Nanobody variants against a putative cupin

This site asks a binder to satisfy two kinds of chemistry at once. The target, a putative cupin superfamily protein from Pseudomonadota, presents strands in which aromatic and aliphatic side chains lie among charged ones, so a loop must cover nonpolar surface without stranding a charge. All structures here are modelled, and the binding outcomes are predictions drawn from them rather than measurements.

The target sequence is: MPTRLCRAAALTAALILTSTAYGEVIKPIKSSRAEIAGAIFSKPGVSVEHGPDGTSSTDAPVHTSADGAFQTGMYKSGPFREEIAASPGFPYEEFLYFVSGGVRLTSSDGSSMTVRAGESVTIPKGWSGVFETKGYTKIYVIYDAAAASRK

The starting nanobody is: QVQLVETGGGLVQPGGSLRLSCTASGFTIMSYSMYWVRQAPGKGLEWLSGISGSDSSPSYARSVKGRFTISRDNAKNTLYLQMNSLQPDDTAVYFCVKGIRASPHSGGWGVWGQGTQVTVSS

In silico complex, binder last:
């Protein structure tokens, strides 16, 4: 009853082939025209917050990188005014494109600008000033170098 | 005026516990995401914990999960950090941080407290 042990090698090769066939493919993520127009805010996974004045805001994340540093999504908010103090200032780099509404930004030197629907603004990390809005919907891109330490 | 005042820091032995308090004025803490952040000597800022303004769900950094507990008492407008099983590496200034509405996404840090020193040594 010798020599039956030498035949196991052929079966191992077949199992290896089946395990290598199922890699995860990274895919792009589209936001459709209907989603940008507002349908994104009705999807699962949105976050709703209520402000101290009874207004609400809704965050619809699209993508967050594995380290959390790169974030894209859409966001809508009711009216508010907020002062952002110089220490620490605005917490990350943010690109904002306004689909509707807009903001008034007053920097610490008193200079101001208004950004309206169809326009964009980039707020660098560390910006201090006043952010005022009568409400808006935006597409956002965020770079937050510190996010890896929070995950 | 928006203010945050931390208390409850001090000197403890390894394995000890402390509870930090952060009393807020000028806003309602229930309406905002709130955070605890620390800075150890010679190191950068480290986010430790957050509590969501929308549903009060807590989150924790891996380094403190299971040892630290964030909570708040909305009637007292006060945020807490219960710190257990403290080790020398937990020695730092601990800051309470209010989230911002201008960018309420992850890492949207606004107003900070003055900080409270926690020292863990034998």
């Amino acid at each position: 009853m010798p020599t039956r042990l030498c035949r196991a090698a052929a079966l191992t090769a077949a199992l290896i082939l089946t395990s290598t066939a199922y890699g995860e493919v990274i895919k792009p993520i589209k936001s459709s025209r209907a989603e940008i127009a507002g349908a994104i805010f009705s999807k699962p996974g949105v976050s709703v917050e209520h402000g101290p004045d009874g207004t609400s805001s809704t965050d619809a994340p699209v993508h967050t990188s594995a380290d959390g540093a790169f974030q894209t999504g859409m966001y809508k908010s009711g009216p508010f005014r907020e002062e952002i103090a110089a220490s620490p200032g605005f917490p990350y780099e943010e690109f904002l494109y306004f689909v509707s509404g807009g903001v008034r930004l007053t920097s610490s030197d008193g200079s101001s600008m208004t950004v309206r629907a169809g326009e964009s603004v980039t707020i660098p990390k560390g910006w201090s000033g006043v952010f005022e809005t009568k409400g808006y919907t935006k597409i956002y891109v965020i770079y937050d170098a510190a996010a890896a330490s929070r995950k | 005026q928006v203010q945050l005042v931390e208390t409850g820091g001090g000197l403890v032995q390894p394995g000890g516990s402390l509870r930090l308090s952060c009393t807020a004025s000028g806003f309602t803490i229930m309406s905002y995401s709130m955070y605890w952040v620390r800075q150890a000597p010679g190191k950068g800022l480290e986010w430790l914990s957050g509590i969501s303004g929308s549903d009060s769900s807590p989150s924790y950094a891996r380094s403190v999960k299971g040892r630290f507990t964030i909570s708040r008492d909305n009637a007292k407008n006060t945020l807490y950090l219960q710190m257990n099983s403290l080790q020398p590496d937990d020695t730092a200034v601990y800051f309470c941080v209010k989230g911002i509405r201008a960018s309420p996404h992850s890492g949207g840090w606004g107003v900070w407290g003055q900080g409270t020193q926690v020292t863990v040594s034998s």

Numbering runs sequentially along each chain, with no antibody scheme. At the start, the binder's CDR3 supplies most contacts: K98 and R101 form salt bridges with target E82 and D53, S103 hydrogen-bonds to target Y92 and E94, and P104 and H105 lie against target Y75. Each variant is made from, and compared with, the best design so far, called the template.

R101->L + H105->R + W109->G, all in CDR3, ranks about level with the template, which stays. The mutations remove R101's salt bridge, H105's hydrogen bond to target D59, and a tryptophan that only grazes the target. The variant cannot be placed reliably, so contacts do not explain the tie.

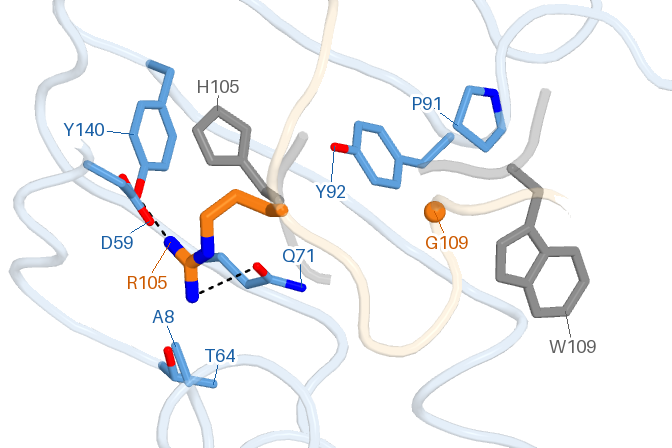
H105->R + W109->G with target D59, P91 and Y140; old side chains are gray, new ones orange and target residues blue. In every panel, a dashed line is a polar contact in that particular model; only those that persist from model to model count as bonds in the text.

With I29->F + S52->Y + I100->M, one mutation in each CDR, the modelled interaction gets much stronger. Position 29 makes no lasting contact before or after. Y52 reaches target E49, which serine did not hold, and the flexible M100 meets target I84 where isoleucine lay against P91. Binder H105 also gains a backbone hydrogen bond to target Y92. Better packing may account for the gain, though no mutation is isolated. This becomes the template.

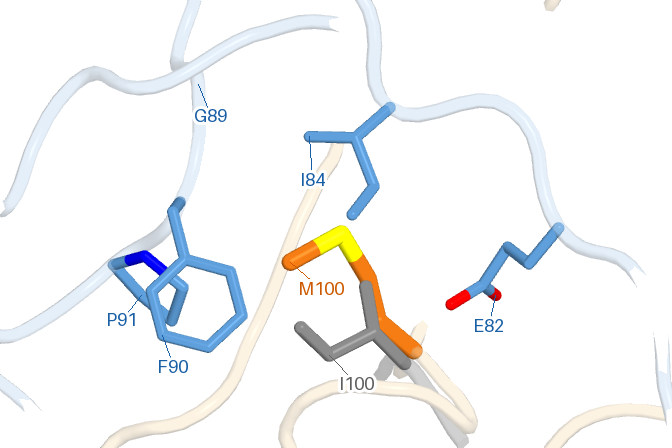
I100->M with target E82, I84 and P91.

H105->F + W109->L ranks far lower. In the template, H105 sits among target Y75, Y92, Y140 and I142 and hydrogen-bonds to target K138. Phenylalanine cannot make that bond, and it ends up against target S47 as the binder shifts. L109 also loses the tryptophan's contact with target R150, so either mutation could contribute.

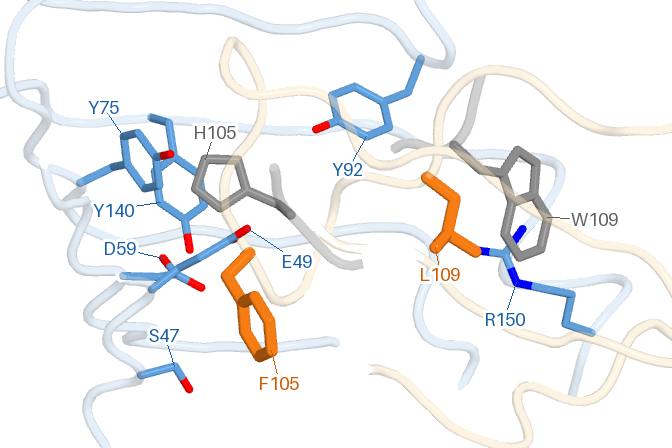
H105->F + W109->L with target S47, Y75, Y140 and R150.

Y52->S + H105->K is predicted to destabilize the complex. The small serine in CDR2 only brushes target E49. K105 forms a salt bridge with target D59 and keeps much of the histidine's packing, but loses target Y75 and K138. The new charge pair apparently does not repay the combined losses.

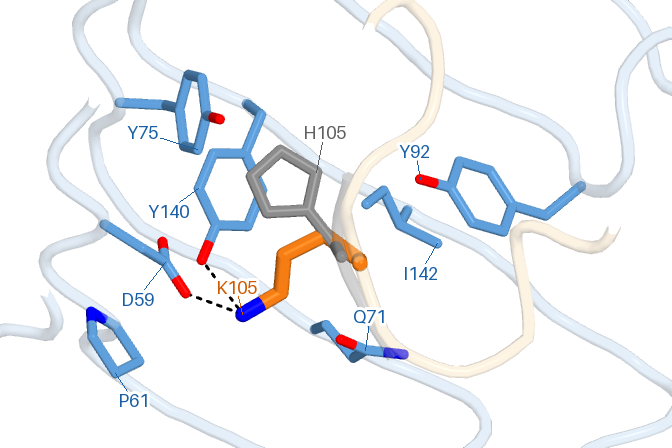
H105->K with target D59, Y75, Y92 and Y140.

G108->R + G110->Y makes the modelled interaction much weaker. These CDR3 glycines skim target P91, Y92 and P88, and the variant has no dependable placement. Large side chains may crowd the loop or forbid a backbone shape that glycine allows.

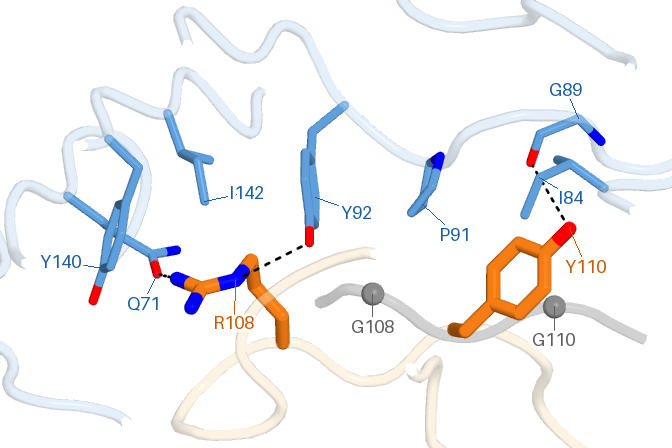
G108->R + G110->Y with target I84, P91 and Y92.

M30->S + H105->P + W109->F ranks far below the template. It shortens a CDR1 side chain resting on target P52, removes the histidine ring and shrinks the aromatic group against target R150. The resulting geometry is uncertain, although proline's backbone restraint is one plausible cost.

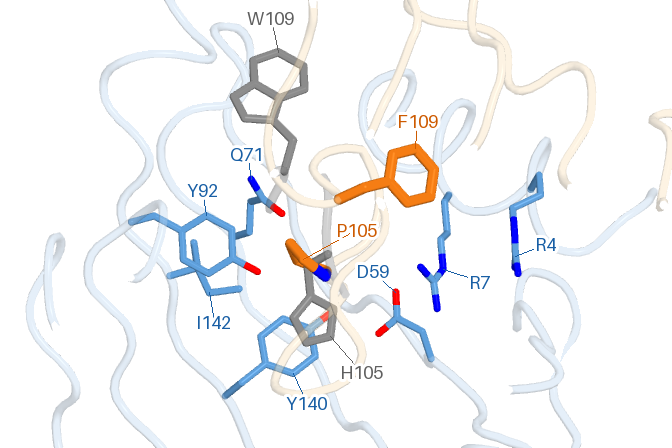
H105->P + W109->F with target D59, Y92, Y140 and I142.

Y52->S + D55->N, both in CDR2, ranks higher and becomes the template. S52 now hydrogen-bonds to target E49 in place of the tyrosine's packing. D55 only skirted target H50, and N55 has no lasting contact, but removing a negative charge near an acidic surface may help. Since Y52->S is acceptable here, H105->K looks the likelier liability in the earlier pairing.

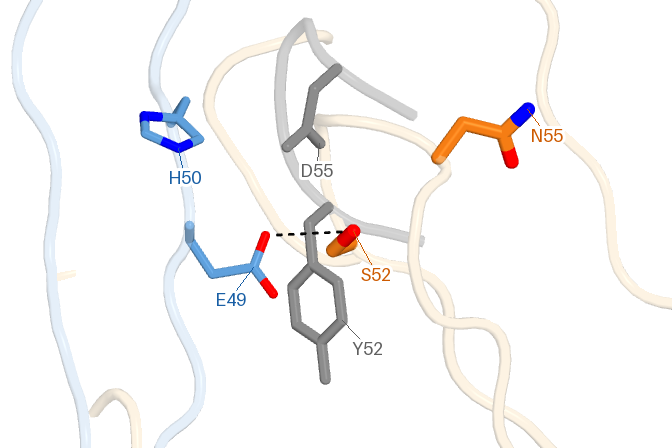
Y52->S + D55->N with target E49 and H50.

S52->N + R101->N is predicted to destabilize the complex greatly. The template's R101 pairs with target D53, hydrogen-bonds to target T55 and lies along target F80. Asparagine has neither its reach nor its charge, and N52 may also disturb the bond to target E49. Without a trustworthy pose, both explanations remain inferences.

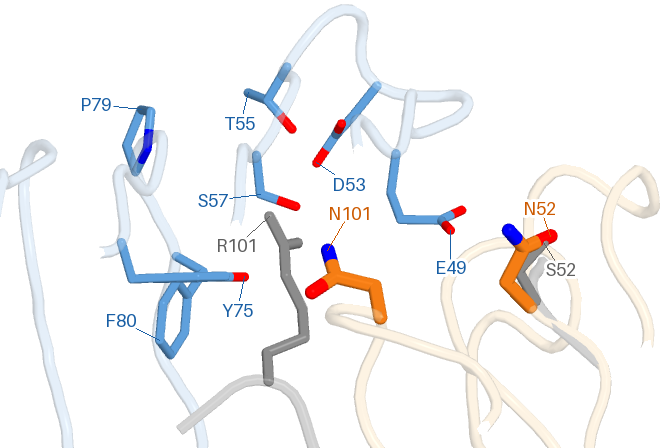
S52->N + R101->N laid onto the template's pose, with target E49, D53, T55 and F80.

For M100->F + H105->K, the modelled interaction gets far weaker. F100 touches the same target residues as methionine, E82, I84 and P91. K105 again pairs with target D59 but leaves the tyrosines that surrounded the histidine, and binder R101 loses its salt bridge. Those losses plausibly matter, though the rigid phenylalanine could help cause them.

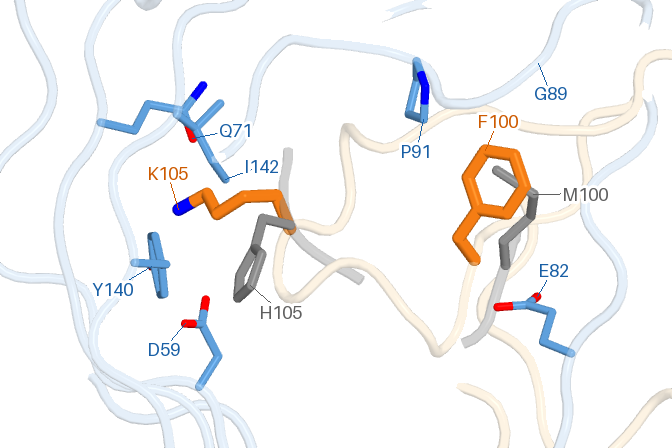
M100->F + H105->K with target D59, Q71, E82 and P91.

S54->G + M100->W ranks much lower. S54 in CDR2 has only glancing contact with target E49 and H50, whereas M100 fits against the target surface. The model settles on no clear arrangement; tryptophan may be too bulky, or glycine may loosen CDR2.

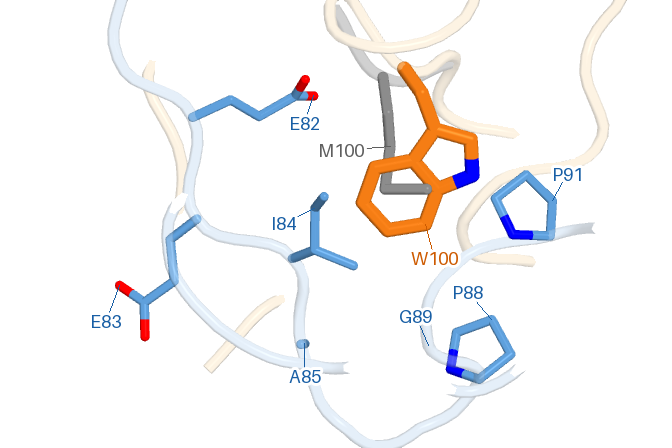
M100->W with target E82, I84 and P91.

H105->P + W109->F sharply weakens the modelled interaction. Proline gives up the histidine's packing and its hydrogen bond to target K138, while F109 no longer rests on target R150. The binder shifts, and its S103 loses packing with target F90 and P91, suggesting that the disturbance spreads along CDR3.

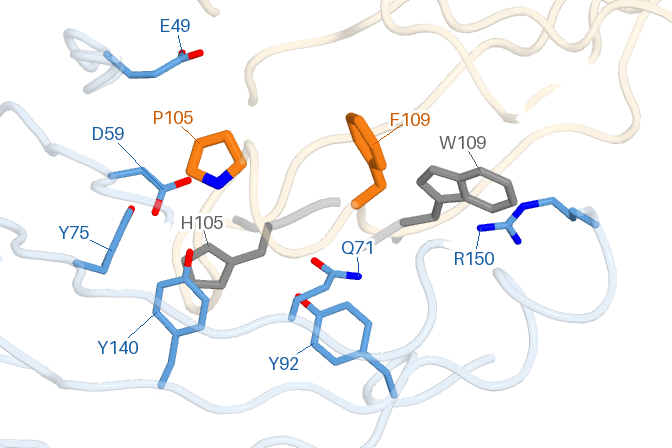
H105->P + W109->F with target Y75, Y92, Y140 and R150.

H105->F + G107->I also falls far down the ranking. F105 keeps target Y75 but moves toward target E49 and S57, while I107 reaches target Q71 from a position that had little contact. In the shifted complex, binder S103 stops packing against target F90, P91 and Y92. Both F105 variants suggest that an aromatic ring alone cannot replace histidine.

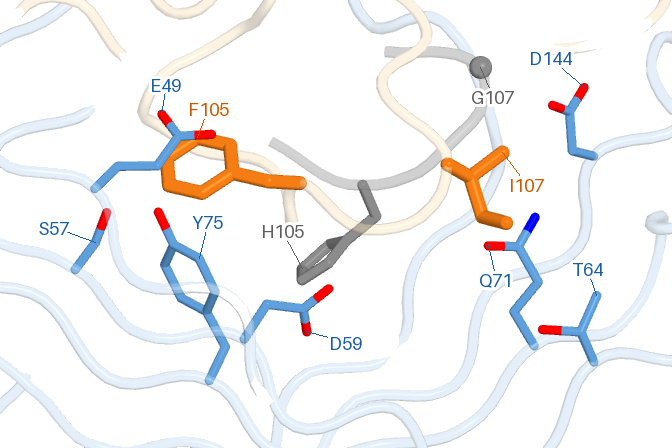
H105->F + G107->I with target E49, S57, Q71 and Y75.

S31->T + W109->F is predicted to stabilize the complex and becomes the template. Both positions keep their partners, target P52 for T31 in CDR1 and target R150 for F109. Elsewhere, binder Y32 gains packing and a hydrogen bond with target E82, and framework E46 meets target K151, although H105 loses target Y92. The benefit may therefore be indirect. The result also points to proline as the likelier problem in the earlier F109 variants.

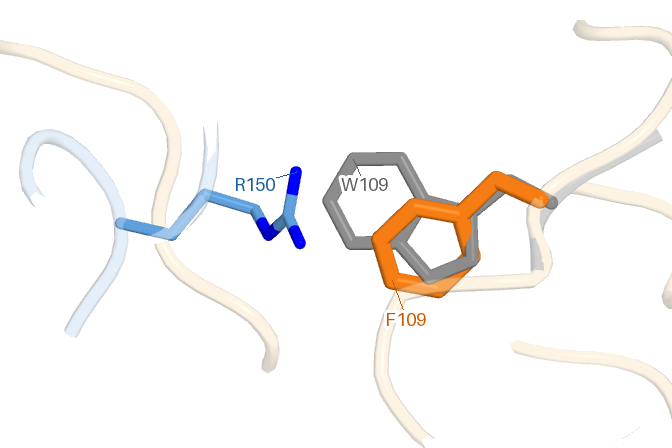
W109->F with target R150.

With R101->L + A102->Y + H105->Y, the modelled interaction is much weaker. Leucine cannot pair with target D53, one tyrosine replaces a small alanine against target F131, and the other enlarges the ring beside target K138. Lost charge and crowding are reasonable guesses, as the new contacts cannot be assigned.

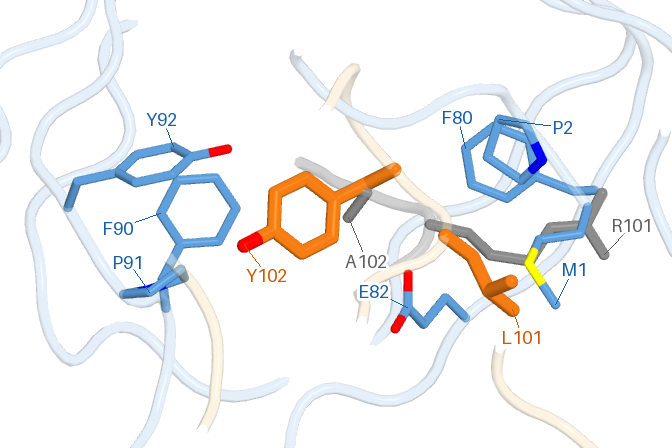
R101->L + A102->Y with target F80, E82 and F90.

M30->W + M100->Q + R101->V ranks far lower. It adds bulk at target P52, puts a polar amide where methionine met target I84 and P91, and removes the arginine's charge. Any of these could hurt, and no reliable complex emerges to separate them.

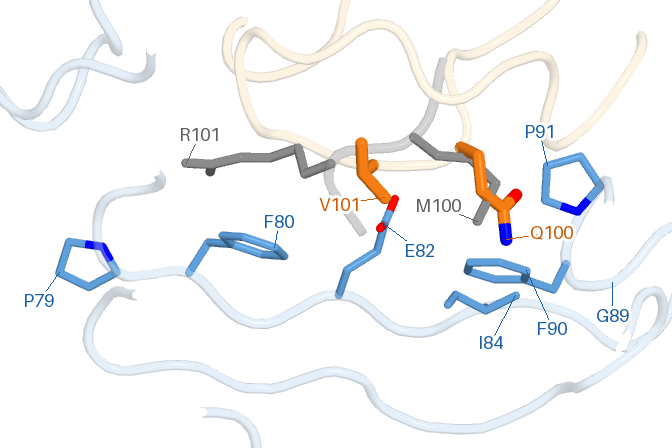
M100->Q + R101->V laid onto the template's pose, with target F80, E82, I84 and P91.

The best design carries I29->F + S31->T + D55->N + I100->M + W109->F, with position 52 back at serine. Its interface is confidently predicted, and it ranks far above the start.

Its sequence is: QVQLVETGGGLVQPGGSLRLSCTASGFTFMTYSMYWVRQAPGKGLEWLSGISGSNSSPSYARSVKGRFTISRDNAKNTLYLQMNSLQPDDTAVYFCVKGMRASPHSGGFGVWGQGTQVTVSS

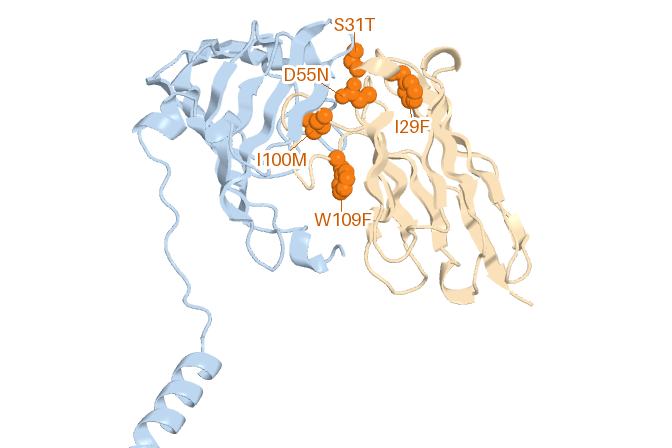
The whole final complex, with the target pale blue, the binder pale orange and side chains that differ from the start as orange spheres.

The predictions favor a binder whose CDR3 combines packing with polar bonds. That means K98 paired with target E82, a flexible nonpolar M100 against target I84 and P91, and a long, positive R101 reaching target D53. A small A102 fits against target F131, S103 offers a hydroxyl to target Y92 and E94, and P104 covers target Y75. At 105 they favor histidine, a compact polar ring that packs among tyrosines while bonding to target K138. Around this core, M30 and T31 cover target P52, Y32 and S52 hydrogen-bond to target E82 and E49, and an aromatic residue at 109 rests on target R150.

The predictions generally disfavor replacing R101 or H105, putting a ring or amide at 100, or adding bulk at A102 and at glycines 107, 108 and 110. Because every variant combines mutations, these preferences are inferences, best supported where they recur with different partners.